# Nanobody swaps against a cytochrome c domain-containing protein

Target, a cytochrome c domain-containing protein from Flavobacteriaceae: MKKIFKILIIVFGGLLMHSCYYDDLVERPLPEIPDDQEILYATDIQVGIWDKKCTGCHNASNSLDLREGVSYNNLVPEYVIANNADTSPLFLQLLTGHGNTDGNEKAFIKGWINQGAKNN

Starting binder, a 120-residue nanobody: QVQLQESGGGLVQPGGSLRLSCTASESISSLHNIGWYRQISGKERELVARITIKPGLIDYSDSVKGRFTITRDNTKNTVYLQMNSLKRGDTAVYYCNAIQYRNGLYRSIWGQGTQVTVSS

This is the structural model for those sequences.
């Protein structure tokens, strides 16, 4: 019984280490989004980014609610300057490491803003 | 790689003033943005003041607007935060952050932080 208990603890520890290893980041330039690829707010940004990484904290309990249906009007125009990601508070905050977004996610957000920050 | 060194924190009475300094190991003119963030105990790190180098845009949080002033001295590679009319609610660890952008690569660099305590 004690030997089996020690084996179970080691297995759990190994699983946690595997998860941490998966999160290793390699510094790379942001991917380029083709000029003719329209970035869709409802799917690429909301489902692809906000729902996965942000709404755990940015929900009804936060002054900035990023849940589906309310996120666009809470971000635009206060935190997003259409066509200017480099001065948009949203993008500047993500660049500091907030939200732990990866390079592809940052590229999509930058591209969406620079395409006019449409509610599409 | 860019390194940031903060100084100027300390203990001050309510209504008092402090000036924080953040010296970068590289030219500030080559950064994407540089600024001050703070962590009030029990809260998330929040923006205080930021300079976006192109086009020289300055952003303040609402909680410090009119009381704090961010400035830079390119010849000393230093940004300053002049903090006036300090309140007990300004007690926090203040961090300098710089964003570098080169060839599509964004890098976020944090200082070690300096404690500001507003207490009688």
């Amino acid at each position: 019984m004690k030997k089996i208990f020690k084996i179970l603890i080691i297995v759990f520890g190994g699983l946690l280490m595997h998860s941490c290893y998966y999160d290793d980041l390699v510094e790379r330039p942001l991917p380029e989004i083709p000029d003719d690829q329209e970035i869709l707010y409802a799917t690429d940004i909301q489902v692809g980014i906000w729902d996965k990484k942000c709404t755990g904290c940015h929900n009804a309990s936060n002054s900035l609610d990023l849940r589906e249906g309310v996120s666009y009007n809470n971000l635009v125009p206060e935190y997003v300057i259409a066509n200017n990601a480099d001065t948009s508070p949203l993008f500047l905050q993500l660049l500091t490491g907030h939200g732990n977004t990866d390079g592809n996610e940052k590229a999509f957000i930058k591209g969406w803003i620079n395409q006019g920050a449409k509610n599409n | 790689q860019v390194q940031l060194q903060e100084s100027g924190g300390g203990l001050v009475q309510p209504g008092g003033s402090l000036r924080l300094s953040c010296t970068a190991s590289e030219s500030i003119s080559s950064l994407h943005n540089i600024g001050w963030y703070r962590q009030i105990s029990g809260k998330e790190r929040e923006l205080v003041a930021r300079i976006t180098i192109k086009p020289g845009l300055i952003d303040y949080s609402d909680s410090v607007k009119g009381r704090f002033t961010i400035t830079r001295d390119n010849t000393k590679n230093t940004v300053y935060l002049q903090m006036n009319s300090l309140k007990r609610g300004d007690t926090a660890v203040y961090y300098c952050n710089a964003i570098q952008y080169r060839n599509g690569l964004y890098r976020s660099i944090w200082g070690q932080g300096t404690q500001v305590t507003v207490s009688s």

The site combined helical target residues, including Phe91, Leu92, Leu95, Thr96 and Lys110, with loop stretches at Glu27 to Leu30 and Asp86 to Thr87. The binder met it mainly through CDR3, its third binding loop, with further contacts from CDR1, CDR2 and the framework. Numbering ran sequentially along each chain and followed no antibody scheme.

All structures and outcomes here were computed predictions, and none was tested by experiment. A script chose the swaps, and each mutant was built on and compared with the current lead, the best design up to that point.

## CDR2 beside target Thr87 and Leu92

The first mutant changed threonine 52 to glycine. The threonine had only grazed target Asp86, Thr87 and Leu92. With this swap, the complex was predicted to form less readily, and the starting design remained the lead. Gly52 made no lasting contact, the binder shifted, and its His32 and Ser108 lost their hydrogen bonds to target Asp86 and the Thr96 backbone. Glycine, lacking a side chain, may have left the loop too flexible.

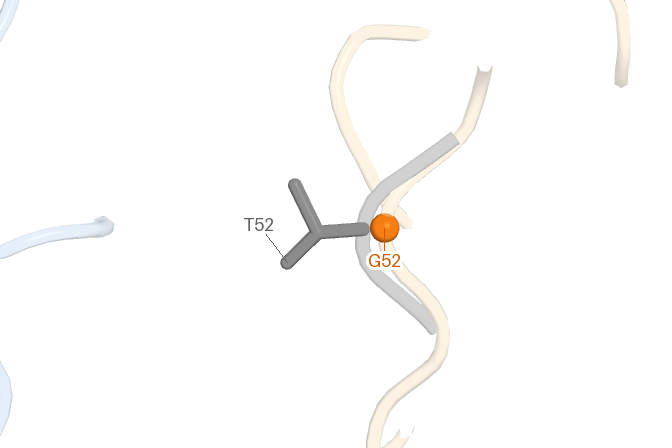
Threonine 52 to glycine, with the old binder laid onto the new pose, the old side chain gray and the new residue orange; target residues, blue in these close-ups, were too distant to draw here. Dashes in these pictures mark polar contacts in a single prediction; some don't hold up in repeat predictions, and the text doesn't count them.

The next swap was threonine 52 to valine, replacing the same lightly touching side chain. The valine form was predicted to grip the target more tightly and became the current lead. Val52 rested against target Leu92. Valine has nearly the shape of threonine, with a methyl in place of the hydroxyl, which probably made it a better neighbour for a nonpolar leucine.

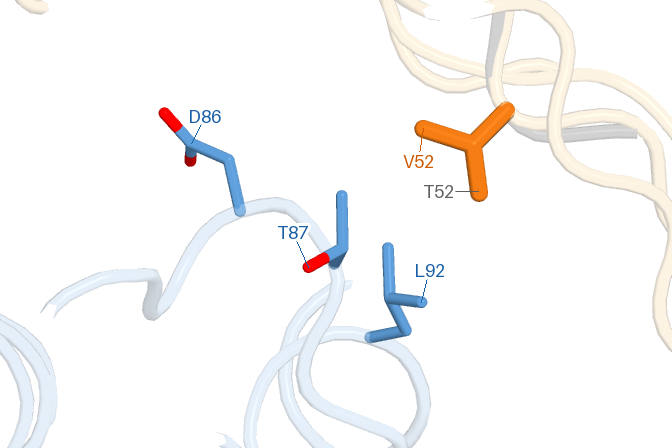
Threonine 52 to valine, with target Asp86, Thr87 and Leu92.

Leucine 57 to phenylalanine replaced a CDR2 residue that had leaned on target Thr87. Note on this swap: predicted binding went down, and the lead was kept. Phe57 found no stable partner on the target. The larger, rigid ring may not have fitted where the leucine had.

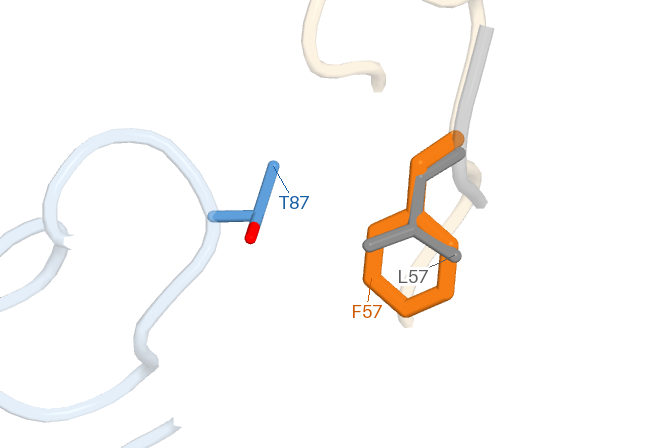
Leucine 57 to phenylalanine, with target Thr87.

## CDR3 over target Phe91 and Leu95

Isoleucine 99 to valine shortened a side chain that had lain against target Leu95. Carrying it, the binder was expected to be weaker than the current lead, so Ile99 stayed. The nanobody took a different orientation, with Val99 against target Pro89. The extra carbon of isoleucine probably provided the reach needed at Leu95.

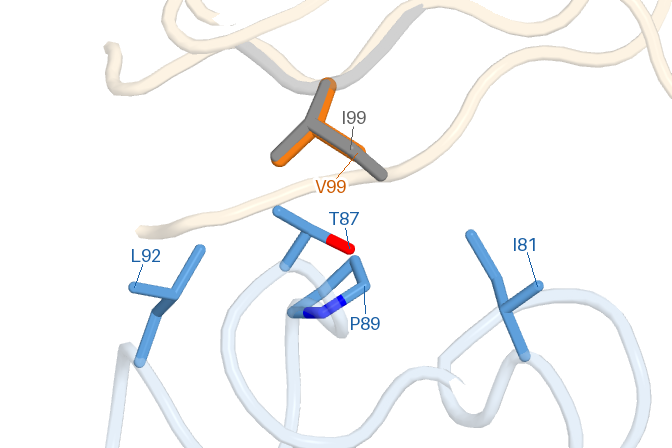
Isoleucine 99 to valine, with the old binder laid onto the new pose beside target Ile81, Thr87, Pro89 and Leu92.

Tyrosine 106 to asparagine replaced a residue that had nestled against target Leu30, Phe91 and Leu95 while hydrogen bonding to Asp86 and Lys110. In this mutant, predicted target binding was greatly diminished, and the swap was dropped. The binder could not be placed with confidence. Asparagine can form hydrogen bonds, but it was probably too short and polar to cover the hydrophobic patch and reach the charged pair.

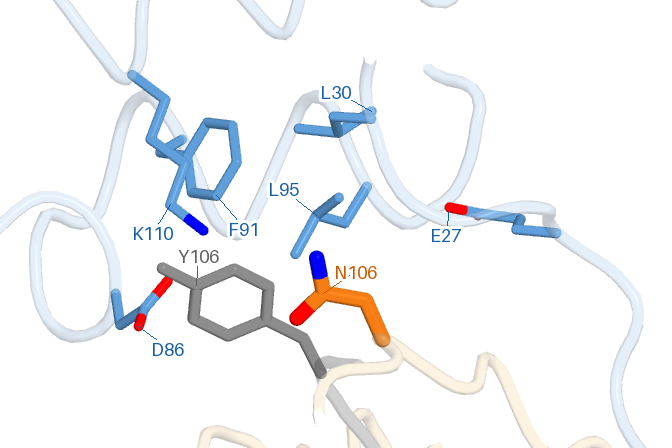
Tyrosine 106 to asparagine, with target Glu27, Leu30, Asp86, Phe91, Leu95 and Lys110.

## The binder's loops around target Asp86 and Leu92

One mutant combined histidine 32 to leucine and isoleucine 34 to valine in CDR1 with proline 55 to threonine in CDR2. His32 had touched and hydrogen bonded to target Asp86, Ile34 had made no consistent contact, and Pro55 had brushed target Thr87. With these swaps, the complex was predicted to form about as readily, and the lead did not change.

Leu32 lay against target Asp86 and Leu92, and Thr55 against target Thr87. The binder shifted, gaining a hydrogen bond from its Tyr37 to target Gln93, while its Arg50 and Val52 came away from target Leu92. Gains and losses may have cancelled.

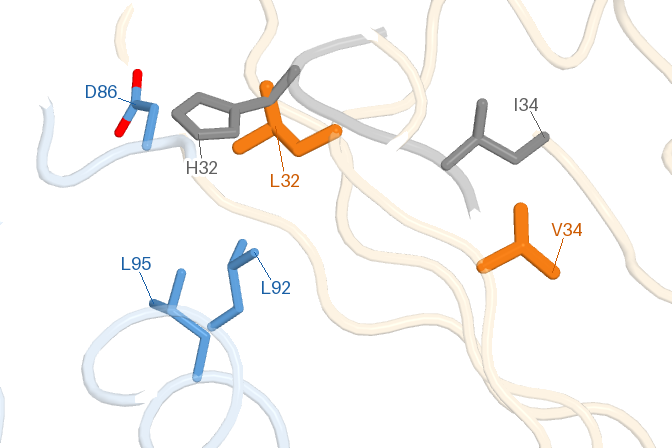
Histidine 32 to leucine and isoleucine 34 to valine, with target Asp86, Leu92 and Leu95.

Another combined valine 52 to proline with two CDR3 swaps, leucine 105 to aspartate and serine 108 to glutamine. Val52 had contacted target Leu92, Leu105 had lain along target Glu27, Arg28 and Pro29, and Ser108 had hydrogen bonded to the backbone of target Thr96. This form was predicted to grip the target less tightly and was set aside.

The binder docked differently. Pro52 had no regular partner, Asp105 skimmed target Gln93, and Gln108 hydrogen bonded to the backbone of target Pro77 and Glu78 while touching Ile81 and Pro89. An aspartate near target Glu27 could have been repelled, but no single swap could be blamed.

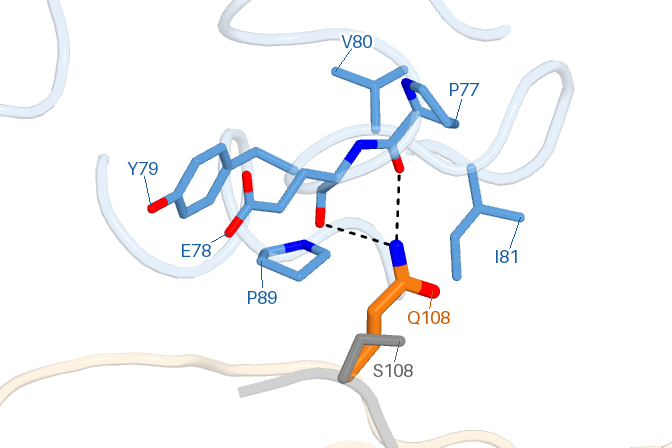
Serine 108 to glutamine, with the old binder laid onto the new pose beside target Pro77 to Ile81 and Pro89.

A CDR1 mutant joined histidine 32 to leucine, asparagine 33 to alanine and isoleucine 34 to valine. His32 had bonded to target Asp86, Asn33 had only just reached target Leu92, and Ile34 had lacked a steady partner. Note on these swaps: predicted binding went up, and all three entered the current lead.

Leu32 and Ala33 both met target Leu92, and Leu32 still touched target Asp86. In a shifted pose, binder Tyr37 and Arg50 hydrogen bonded to target Gln93, although binder Gly104 lost its backbone bond to target Leu30. A more nonpolar CDR1 probably suited the leucine facing it. Ala33 was a plausible contributor, since its two companions had brought no gain alongside Thr55, but it was never tested alone.

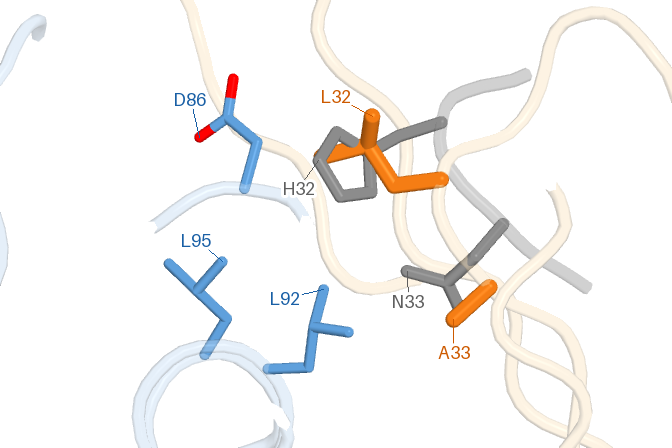
Histidine 32 to leucine and asparagine 33 to alanine, with target Asp86, Leu92 and Leu95.

## CDR3 and its neighbours along the target helix

Tyrosine 106 to threonine, arginine 107 to tryptophan and serine 108 to arginine came together. Tyr106 had held its hydrophobic contacts and its bonds to target Asp86 and Lys110. Arg107 had only grazed target Glu27, as Ser108 had target Leu95 and Thr96. Carrying these swaps, the binder was predicted to be far weaker than the current lead, which stayed. No reliable pose emerged. Loss of the ring was a likely cause, given the earlier asparagine mutant, though the two bulky additions could also have interfered.

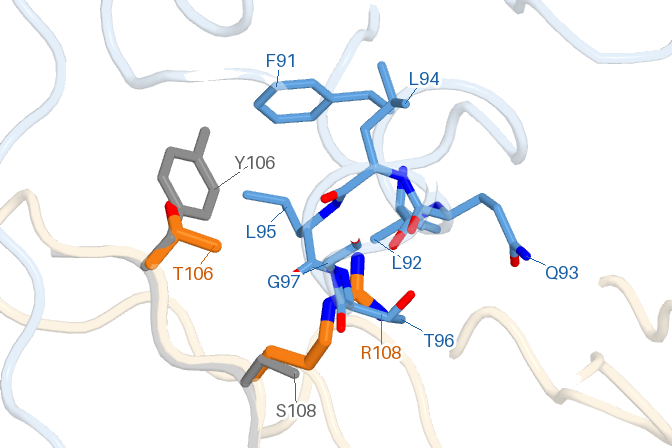
Tyrosine 106 to threonine and serine 108 to arginine, with the mutant laid onto the earlier design's pose beside target Phe91 to Gly97.

Tyrosine 106 to histidine changed only the residue lying between target Leu30, Phe91 and Leu95 and the Asp86 and Lys110 pair. In this mutant, modelled target binding was diminished, so Tyr106 stayed. His106 kept the bond to target Asp86 and the contacts with Phe91 and Leu95, but no longer reached Leu30 or Lys110. The smaller ring seemed to do only part of tyrosine's job.

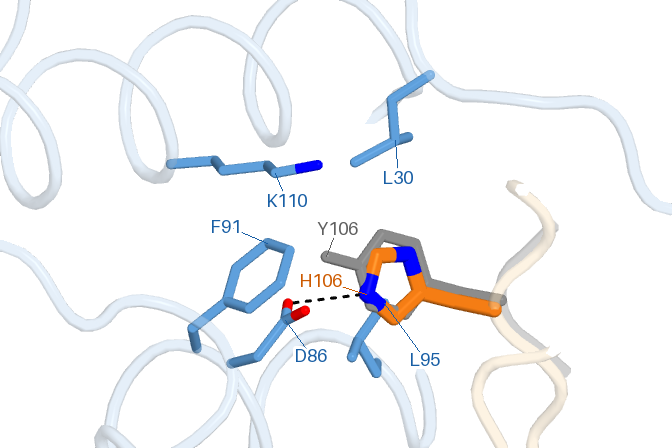
Tyrosine 106 to histidine, with target Leu30, Asp86, Phe91, Leu95 and Lys110.

Asparagine 97 to proline altered a residue at the base of CDR3 that had lightly touched target Thr96. After this swap, the complex was expected to form less readily, and the lead was retained. Pro97 made no lasting contact, and the binder's framework Trp110 came off target Thr96. Proline restricts the backbone and lacks an amide hydrogen, so it may have distorted the base of the loop.

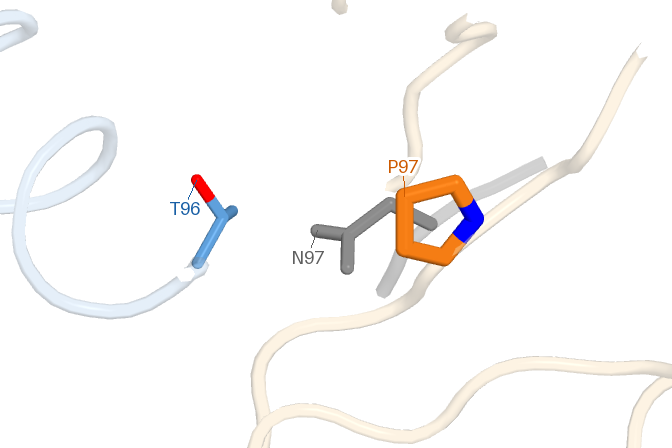
Asparagine 97 to proline, with target Thr96.

Isoleucine 99 to arginine replaced a side chain that now sat against target Leu92, Leu95 and Thr96. The arginine form was predicted to grip the target far less tightly and was discarded. Its placement was too uncertain for contacts to be read. A long, charged side chain was probably costly to bury against those leucines.

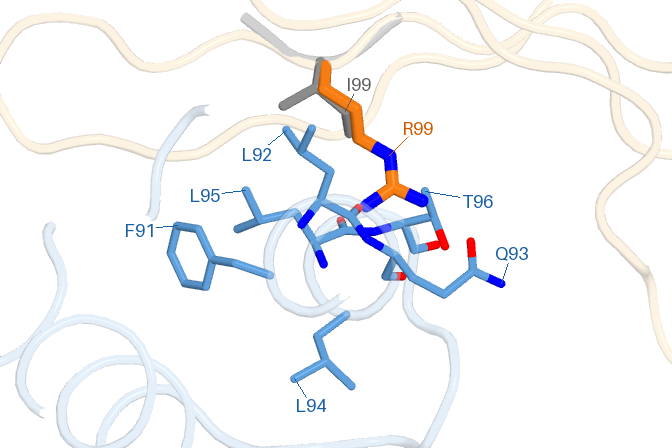
Isoleucine 99 to arginine, with the mutant laid onto the earlier design's pose beside target Phe91 to Thr96.

The next mutant carried arginine 50 to tyrosine in CDR2, with asparagine 97 to serine and arginine 107 to leucine in CDR3. Arg50 had hydrogen bonded to target Gln93, while the other two had brushed target Thr96 and Glu27, respectively. Note on this set: computed binding went down, and none of it was kept.

Tyr50 rested on target Pro89 without the Gln93 bond, Ser97 still only skimmed target Thr96, and Leu107 leaned on target Glu27. Binder Ala33 and Ile99 both lost target Leu92. These losses may have outweighed the new contacts, though the swaps' effects could not be separated.

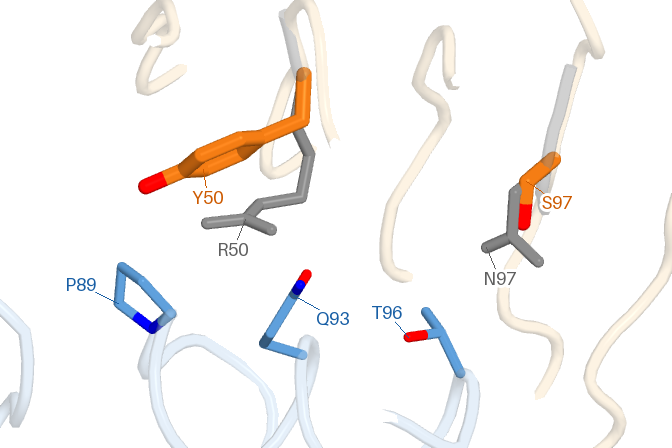
Arginine 50 to tyrosine and asparagine 97 to serine, with target Pro89, Gln93 and Thr96.

## CDR2 and CDR3 from target Thr87 to Thr96

Proline 55 to threonine returned as a single swap. In the current lead, Pro55 had no consistent contact with the target. Carrying threonine, the binder was predicted to be stronger, and it became the new lead. Thr55 and neighbouring Lys54 settled against target Thr87, and binder Asp59 reached target Pro89. Removing the proline may have let CDR2 lie closer to the target. The benefit might have depended on context, since the earlier combination containing this swap had been neutral.

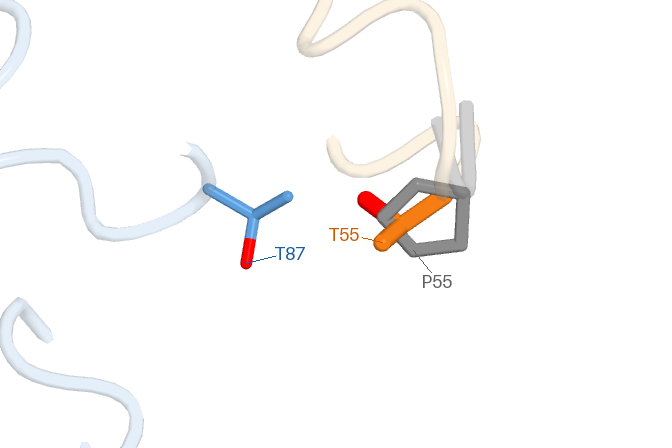
Proline 55 to threonine, with target Thr87.

Asparagine 97 to glutamate again replaced the residue at the edge of target Thr96. In this mutant, predicted target binding was greatly diminished, and Asn97 stayed. The binder adopted another orientation, in which Glu97 had no stable partner. The faint original contact did not explain so large a loss, but the base of the loop may have tolerated added length or charge poorly.

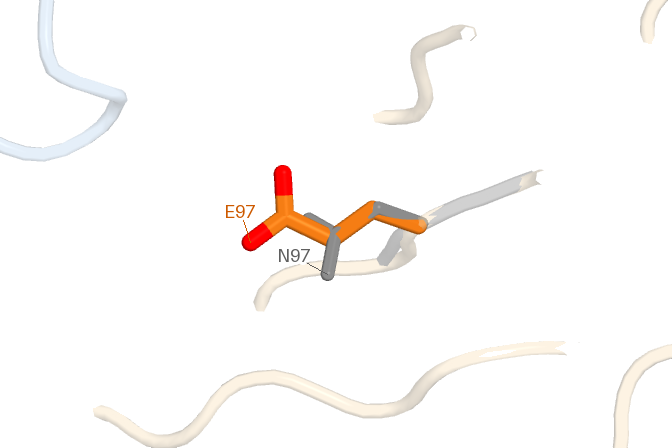
Asparagine 97 to glutamate, with the old binder laid onto the new pose and no target residue near enough to draw.

Tyrosine 106 to asparagine was repeated on this lead, where the tyrosine still covered target Leu30, Phe91 and Leu95 and bonded to Asp86 and Lys110. With the swap, the complex was predicted to form far less readily, and the lead stood. Again no trustworthy pose was found. The changes in CDR1 and CDR2 apparently could not make up for the missing tyrosine.

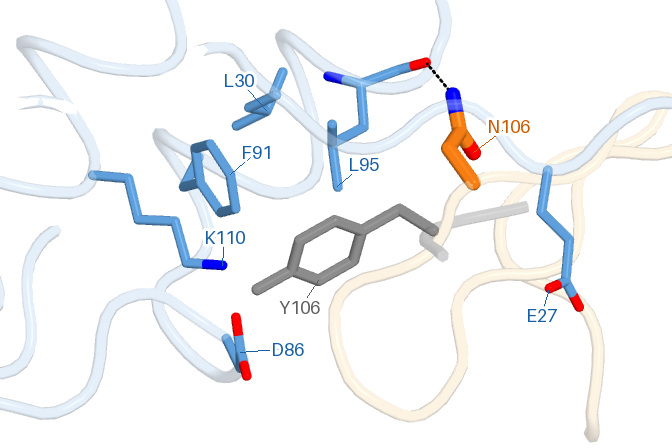
Tyrosine 106 to asparagine, beside target Glu27, Leu30, Asp86, Phe91, Leu95 and Lys110.

Arginine 50 to glutamate, isoleucine 99 to histidine and glycine 104 to glutamate were made together. Arg50 had touched target Pro89 and bonded to Gln93, Ile99 had covered target Leu92, Leu95 and Thr96, and Gly104 had grazed target Pro29. This form was predicted to grip the target far less tightly and was not kept. It could not be docked with confidence. A polar residue at 99 echoed the arginine mutant, but either new negative charge might also have contributed.

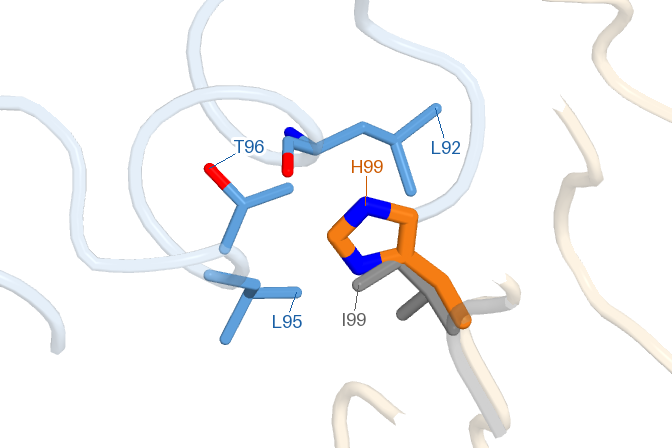
Isoleucine 99 to histidine, with the mutant laid onto the earlier design's pose beside target Leu92, Leu95 and Thr96.

## The whole interface

The best design overall: QVQLQESGGGLVQPGGSLRLSCTASESISSLLAVGWYRQISGKERELVARIVIKTGLIDYSDSVKGRFTITRDNTKNTVYLQMNSLKRGDTAVYYCNAIQYRNGLYRSIWGQGTQVTVSS

It carried histidine 32 to leucine, asparagine 33 to alanine, isoleucine 34 to valine, threonine 52 to valine and proline 55 to threonine. Its predicted binding was far better than that of the starting design, and its interface was modelled with confidence.

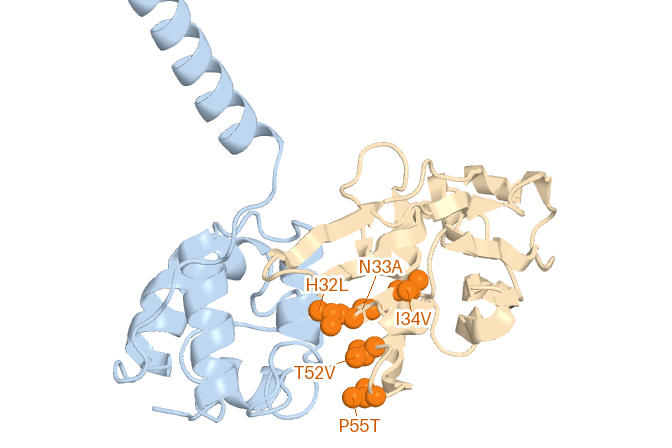
The final complex, with the target pale blue, the binder pale orange and the side chains that differed from the start as orange spheres.

The predictions favored keeping two CDR3 anchors. Binder position 106 was best served by tyrosine, with a ring for target Leu30, Phe91 and Leu95 and hydrogen bonds to Asp86 and Lys110. Position 99 called for a nonpolar side chain with isoleucine's reach, lying across target Leu92, Leu95 and Thr96.

Around these anchors, the predictions favored nonpolar residues facing target Leu92: valine at 52, and leucine at 32 with alanine at 33, that pair supported only as part of a set. They also favored threonine at 55 against target Thr87, and the best design had hydrogen bonds from binder Tyr37 and Arg50 to target Gln93. They argued against a smaller residue at 106, a shorter or charged one at 99, glycine at 52 and phenylalanine at 57. Proline and glutamate at 97 were also disfavored, even though the asparagine there hardly met the target.